The target is a DUF2087 domain-containing protein from Bacillota, possibly a single domain of it. Its binding site is a helical surface bordered by loops.

Target sequence: MKEILKNFLDGNGVLTAFPAKRKMKLYALCYLAEKIGKDRVYSEAEINSLLCEWHSFGDPATLRRELYTHCFINRSPDGSKYRREQELPSVEELEKNYC

The binder is a nanobody, which starts as: EVQLVESGGGVVQPGGSLRLSCAASGFSLDVYSMYWYRQAAGIERELIASIRTPDSTHYVDSVKGRFTISRDNSENTMYLQMNSLRAEDTGLYYCARLKNPVYRHPEPLAEEMGYWGQGTLVTVSS

Predicted complex (target, then binder):
């Protein structure tokens, strides 16, 4: 993911802009999802804090919603608990009809 | 309430090893960048190592290859394994966390830290 995203990452691997086009957006979201522990339940605040380690434009809420919308994370019905998908898609899967 | 408590400091001979611990409470340390600073007598605190979730680590040149930062999420504790210790490693060692969880600086200054432990003293002498 890092090489594909190199124009959207700074020298510390921080996402500097959220890509507008779907394919690049999905790569960026998958990159962020890689930072999330797959066997851990997170609160909304904890997910936001983690996302703030990996992006610089101050919008963890948009990134969290996009991660949920595109099936990288799951959310409890009341929105209080978040969990990453156990398996993240490959580049090939992202280029197909990924959620 | 956010609290950080360092432990594991002591007196050790040159070439020896120590493992420092930073026990965190009031937050889950695996969703924040965590930092080790040290302070020698008469000098300002200096950054020596950092860990960003999940396991991205950075070290200053003077400790690279000798020190290893890690964390145990089940214990909510960060560690600093210090090997091949030298006299110049003597000082107070602090763990720290940034004030603001939404902060985005890639390399924060010490004054951007909002939480510090009390420090644990490491003395390297024969």
């Amino acid at each position: 993911m890092k090489e594909i995203l190199k124009n959207f990452l700074d020298g510390n691997g921080v996402l500097t802009a959220f890509p507008a086009k779907r394919k690049m957006k999905l790569y960026a979201l998958c990159y962020l999802a890689e930072k999330i522990g797959k066997d851990r339940v997170y609160s909304e605040a904890e997910i936001n804090s983690l996302l703030c380690e990996w992006h610089s434009f101050g919008d963890p809420a948009t990134l969290r919603r996009e991660l949920y919308t595109h099936c990288f994370i799951n959310r409890s019905p009341d929105g209080s608990k978040y969990r990453r998908e156990q398996e993240l898609p490959s580049v090939e899967e992202l280029e197909k009809n990924y959620c | 309430e956010v609290q950080l408590v360092e432990s594991g400091g002591g007196v050790v001979q040159p070439g020896g090893s120590l493992r420092l611990s930073c026990a965190a409470s009031g937050f889950s340390l695996d969703v924040y960048s965590m930092y080790w600073y040290r302070q020698a007598a008469g000098i300002e605190r200096e950054l020596i190592a950092s860990i960003r979730t999940p396991d991205s680590t950075h070290y200053v040149d003077s400790v690279k290859g000798r020190f290893t930062i890690s964390r145990d999420n089940s214990e909510n504790t960060m560690y600093l394994q210090m090997n091949s210790l030298r006299a110049e490693d003597t000082g107070l060692y602090y763990c720290a966390r940034l004030k603001n969880p939404v902060y985005r600086h890639p390399e924060p200054l010490a004054e951007e830290m909002g939480y510090w432990g009390q420090g644990t003293l490491v003395t390297v002498s024969s």

Numbering is sequential along each chain, with no antibody scheme. The site includes target K35, E46, S49, L50, C52, E53 and W54 in helices, and N12, V14, R40, Y42 and S56 in loops. No experiment stands behind these structures or outcomes; all are computed predictions. Each candidate mutates the running best binder, initially the starting design, and is compared with it.

## V31I and Y32F

In CDR1, V31 rests against target Y42, E46, S49 and L50, and Y32 against S49. How does V31I with Y32F rate as a modification?

Harmful, most likely: no reliable complex is predicted. Isoleucine may crowd a snug site, or the tyrosine hydroxyl may be missed.

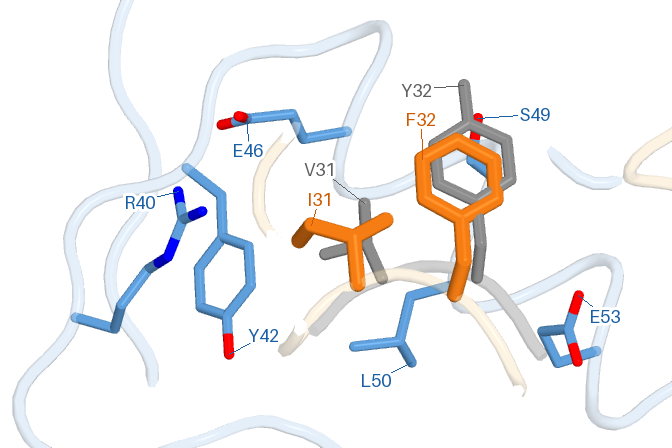
V31I and Y32F, old side chains gray and new orange, with target Y42, E46, S49 and L50 in blue. Throughout, dashed lines are the polar contacts of just the one model drawn; the discussion ignores those that don't recur across predictions.

## Y32A and Y103W

Binder Y32 contacts target S49, while Y103 in CDR3 grazes target C52. How do Y32A and Y103W affect recognition?

Predicted recognition suffers, and the pose becomes uncertain. Either lost packing or added bulk could be responsible.

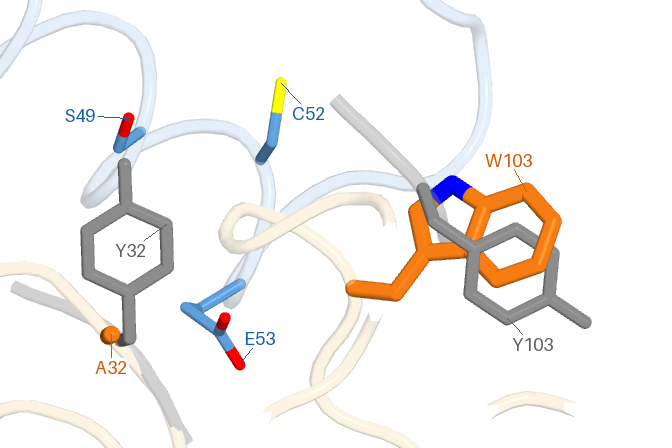
Y32A and Y103W on the earlier pose, near target S49, C52 and E53.

## S56D

Binder S56, in CDR2, lies against target W54. Should S56D leave binding intact, or change it?

It is predicted to leave it about intact, and is not kept. Aspartate still meets W54, suggesting that either small polar residue fits.

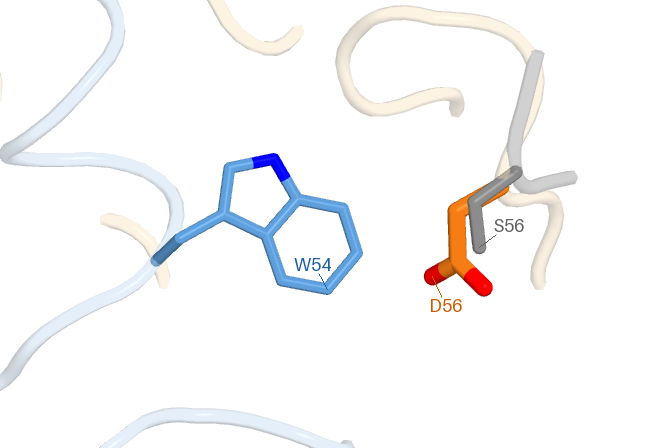
S56D beside target W54.

## P54Y

P54 in CDR2 contacts target K35. Is P54Y a help, a hindrance or neither?

A predicted hindrance, with no dependable pose. Tyrosine may be too large, or the loop may need proline's rigidity.

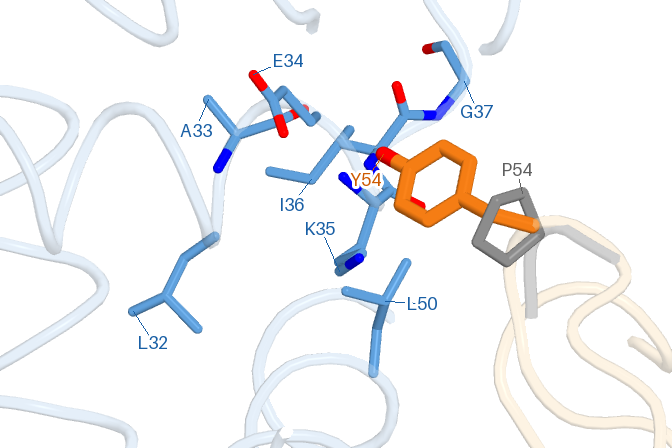
P54Y on the earlier pose, near target K35 and L50.

## P54F

P54F puts phenylalanine at the same contact with target K35. Would it improve on the running best?

No, it is a computed setback, again without a convincing pose. Both aromatics lose, so tyrosine's hydroxyl is unlikely to be the problem.

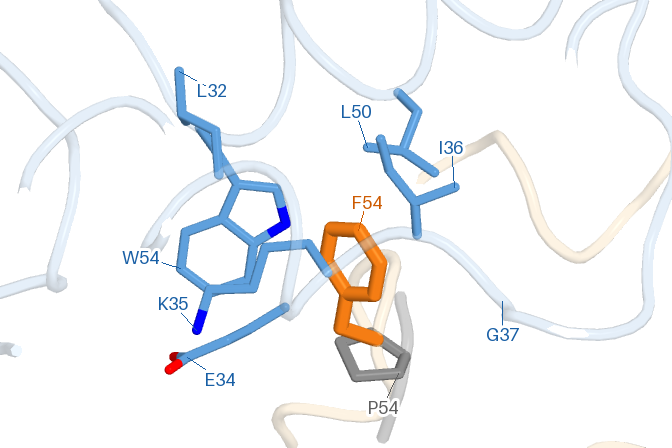
P54F on the earlier pose, near target K35, L50 and W54.

## V102S

V102 in CDR3 leans on target C52. How does V102S rate?

Neutral, most likely, in the prediction, so valine stays. Serine only brushes target C52 and E53, suggesting that valine's packing contributes little here.

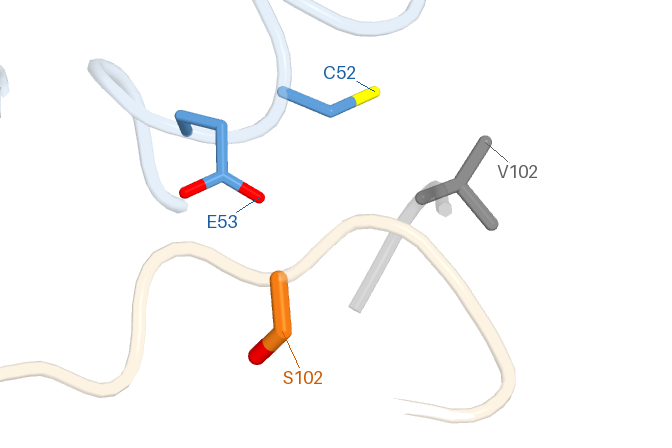
V102S near target C52 and E53, with the old binder on the new pose.

## P101Y

P101 in CDR3 skims target S49 and C52. What does P101Y do to recognition?

Modelled recognition suffers, and the binder cannot be placed reliably. Proline may matter more for loop shape than for contact.

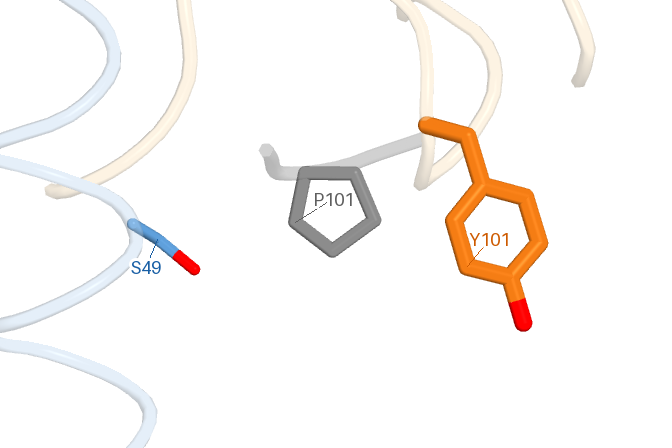
P101Y on the earlier pose, near target S49.

## T53P

T53 in CDR2 contacts target L50, and its backbone hydrogen-bonds to target W54. Should T53P change binding?

Yes, predicted binding improves greatly, making this the running best. Proline keeps both interactions and adds packing against target E53, as does binder Y103. Its ring probably holds the loop in a shape that suits the helix.

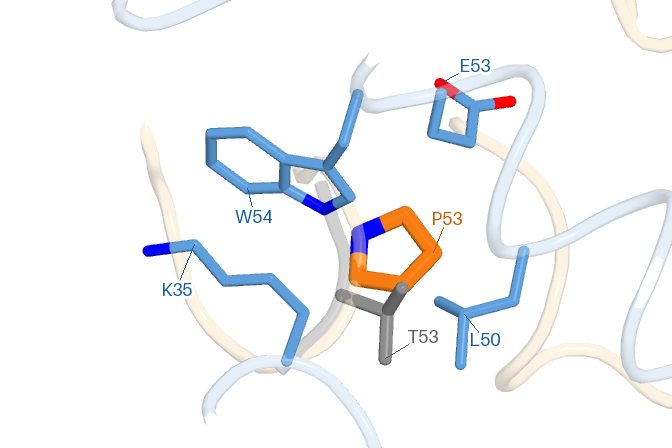
T53P among target K35, L50, E53 and W54.

## H105N

H105 in CDR3 just reaches target N12. Does H105N help or hinder?

Neither, really, by prediction, and it is dropped. Asparagine is equally peripheral, and a new hydrogen bond from binder R52 to the target's E53 backbone brings no evident gain.

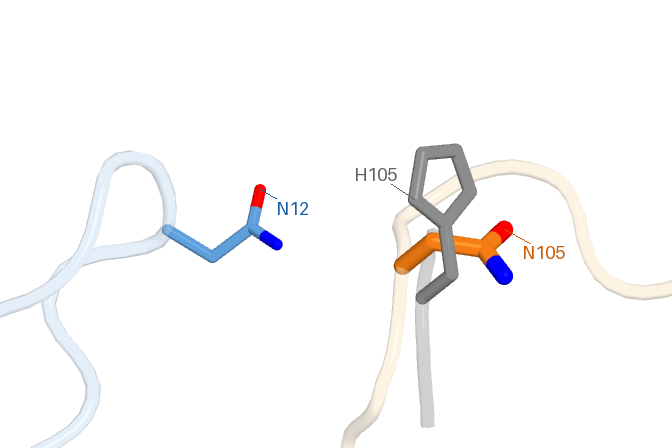
H105N beside target N12.

## P53G

Binder P53 sits against target L50 and E53 and bonds through its backbone to W54. Would P53G be an improvement?

No, it is a large predicted setback, with no trustworthy pose. Glycine offers less packing and more flexibility than threonine or proline, and either difference could hurt.

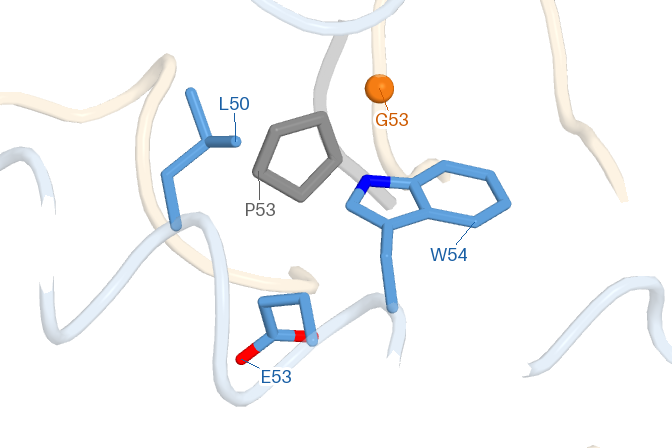
P53G near target L50, E53 and W54.

## S28A and P53T

S28 in CDR1 hydrogen-bonds to target R40 and E46, while binder P53 contacts L50, E53 and W54. How does S28A with P53T rate?

Most likely harmful to predicted binding. Alanine loses serine's bonds, and threonine loses the L50 packing. Binder P101 gains contact with target C52, but Y103 loses its backbone bond there. Undoing T53P could explain the decline, leaving alanine's share unclear.

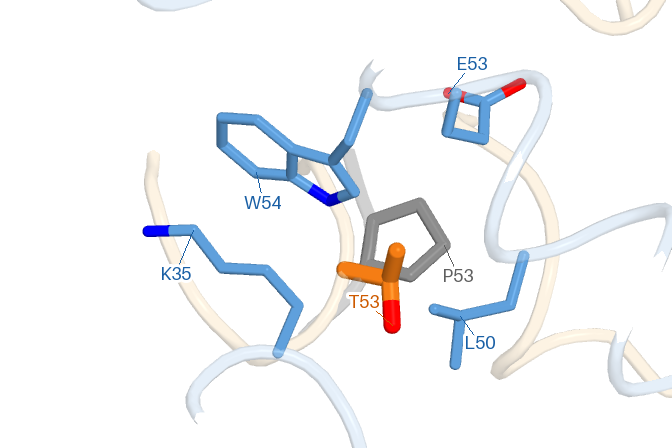
P53T near target K35, L50, E53 and W54.

## S28I and Y32K

Binder S28 bonds to target R40 and E46, and Y32 now only grazes S49 and E53. How do S28I and Y32K affect recognition?

Computed recognition suffers. Isoleucine meets E46 without hydrogen bonding, and lysine stays marginal. Binder R104 gains bonds to the target backbone at C52 and E53, but Y103 loses its hold on N12, V14 and C52. The missing serine hydroxyl is a plausible cause, though not isolated.

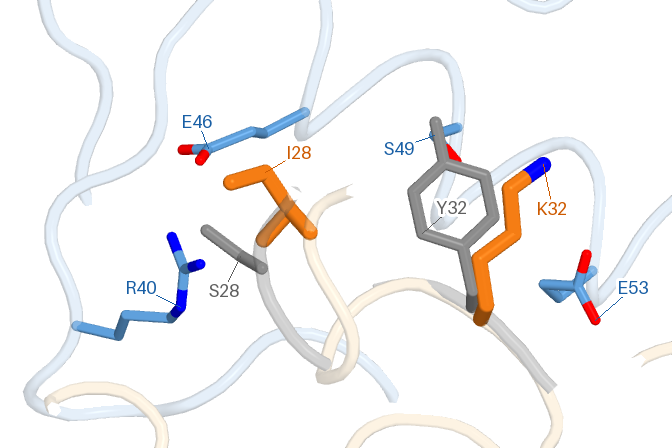
S28I and Y32K near target R40, E46, S49 and E53.

## R52K

R52 in CDR2 hydrogen-bonds to the target's N12 backbone and lies along E53 and W54. Should R52K leave binding intact?

No, predicted binding worsens. Lysine keeps W54 and forms a salt bridge and a backbone-directed bond with E53, but the N12 bond goes, as does binder Y103's packing on E53. Arginine's reach and flat end probably matter beyond its charge.

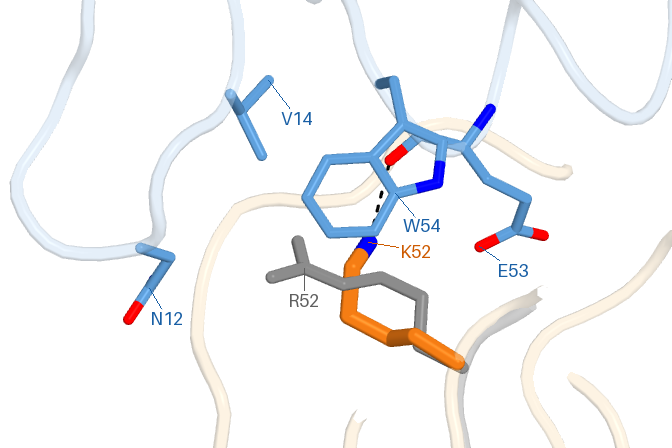
R52K among target N12, V14, E53 and W54.

## L98R

L98 in CDR3 has no consistent target contact. Is L98R a help, a hindrance or neither?

A predicted help, and it joins T53P in the running best. Arginine forms a salt bridge with target E53, the likely source of the gain. Binder R52, P101 and V102 also add contacts, although S28 loses its bond to target R40, and Y103 its bond to C52.

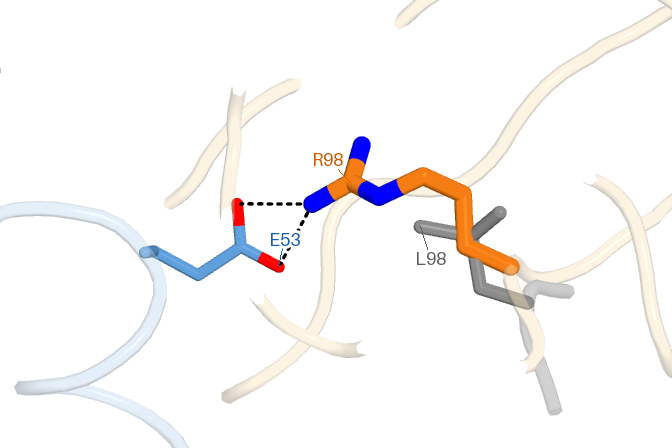
L98R beside target E53.

## Y103F

Binder Y103 nestles against target N12, V14 and E53. Would Y103F improve on the running best?

No, it is a large computed setback. Phenylalanine makes no lasting contact, and binder R98 loses its salt bridge. The hydroxyl may help seat the loop, though the contacts do not show how.

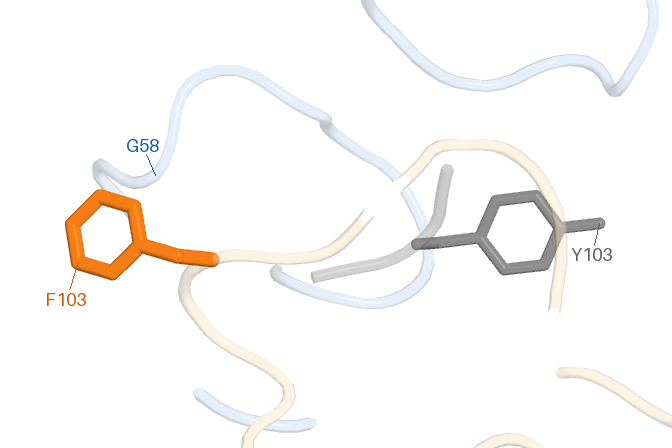
Y103F near target G58, with the old binder on the new pose.

## R98F and R104P

In CDR3, R98 pairs with target E53, and R104's backbone bonds to target N12. How does R98F with R104P rate?

Very harmful in the prediction, with no credible pose. Phenylalanine cannot form a salt bridge, and proline restricts the backbone and removes its amide hydrogen; either could contribute.

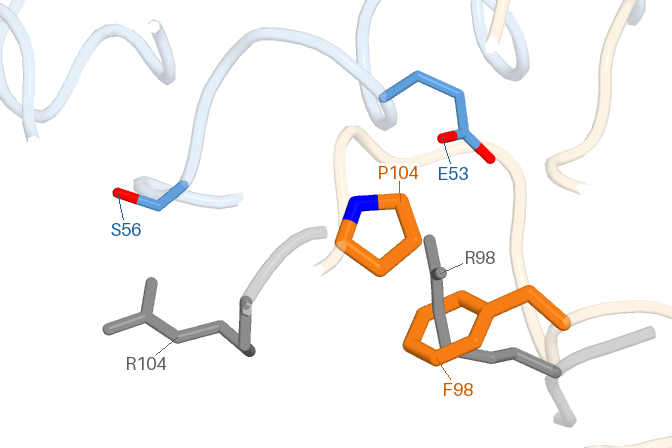
R98F and R104P on the earlier pose, near target E53 and S56.

## H105N with R98 present

Binder H105 still only brushes target N12. What does H105N do to recognition now?

Predicted recognition looks essentially the same, so histidine stays. Asparagine's contact is just as faint, which probably explains the tolerance.

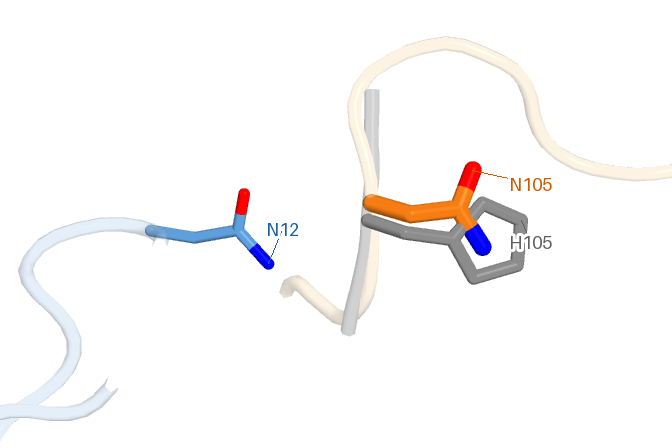
H105N next to target N12.

## P101M

Binder P101 now rests on target C52. Should P101M change binding?

Yes, for the worse, as modelled. Methionine finds no stable contact, and binder R52 and R98 lose their bonds to target E53, although P106 gains one to N12. As with P101Y, the loop may miss proline's constraint.

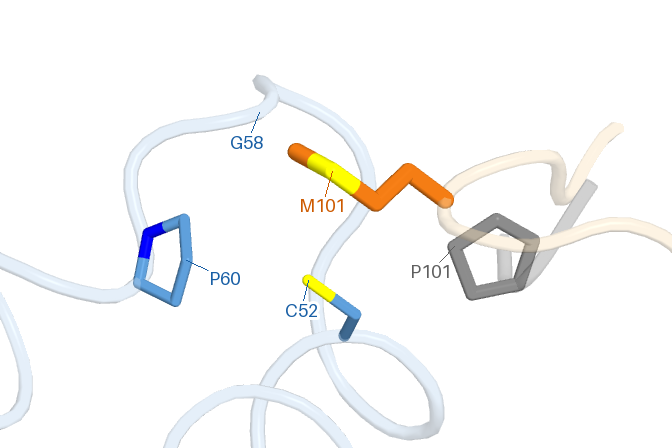
P101M near target C52, G58 and P60.

## Y32K and S56D

Binder Y32 now contacts and hydrogen-bonds to target S49, while binder S56 has no regular partner. Do Y32K and S56D help or hinder?

They help predicted binding, and both are kept. Lysine only grazes target S49 and E53, and aspartate lies against W54. Binder V31 and Y103 gain backbone bonds to target S49 and C52 respectively, while P101 loses its packing. The loops may simply sit better. Neither mutation earns sole credit: on earlier backgrounds, S56D was neutral and Y32K lost alongside S28I.

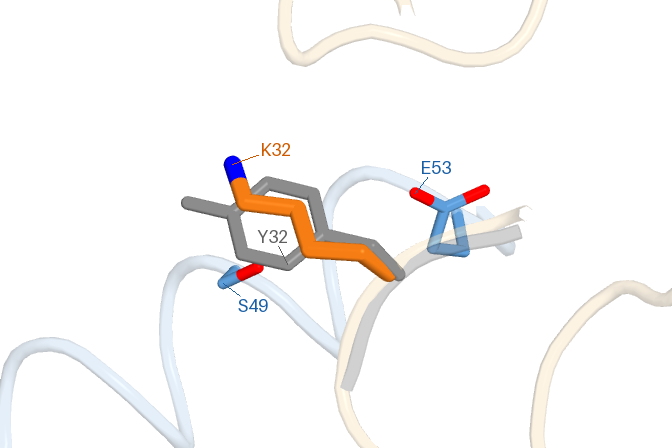
Y32K near target S49 and E53.

## What the target wants

The overall best carries Y32K, T53P, S56D and L98R, and is predicted to bind far better than the start, with a confidently modelled interface.

Final sequence: EVQLVESGGGVVQPGGSLRLSCAASGFSLDVKSMYWYRQAAGIERELIASIRPPDDTHYVDSVKGRFTISRDNSENTMYLQMNSLRAEDTGLYYCARRKNPVYRHPEPLAEEMGYWGQGTLVTVSS

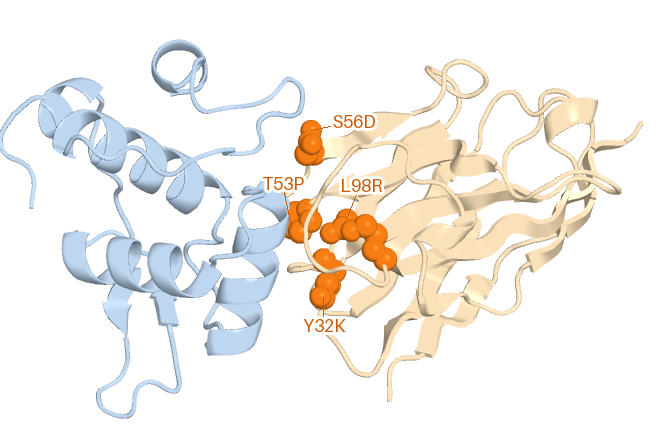
The final complex, target pale blue and binder pale orange, with side chains that differ from the start as orange spheres.

The predictions favor a binder that surrounds target E53, with hydrogen bonds from S33, a salt bridge from arginine at 98, and arginine at 52 reaching on to target N12 and W54. They prefer proline at binder position 53, against target L50 and E53, and tyrosine at 103, against N12, V14 and E53. In CDR1, V31 supplies compact packing, S28 bonds to target R40 and E46, and D30 pairs with R40, though none is tested alone.

The predictions disfavor glycine at binder position 53, aromatics at 54, bulky replacements for P101, and even the conservative R52K and Y103F. Binder positions 56, 102 and 105 tolerate the small polar residues tried.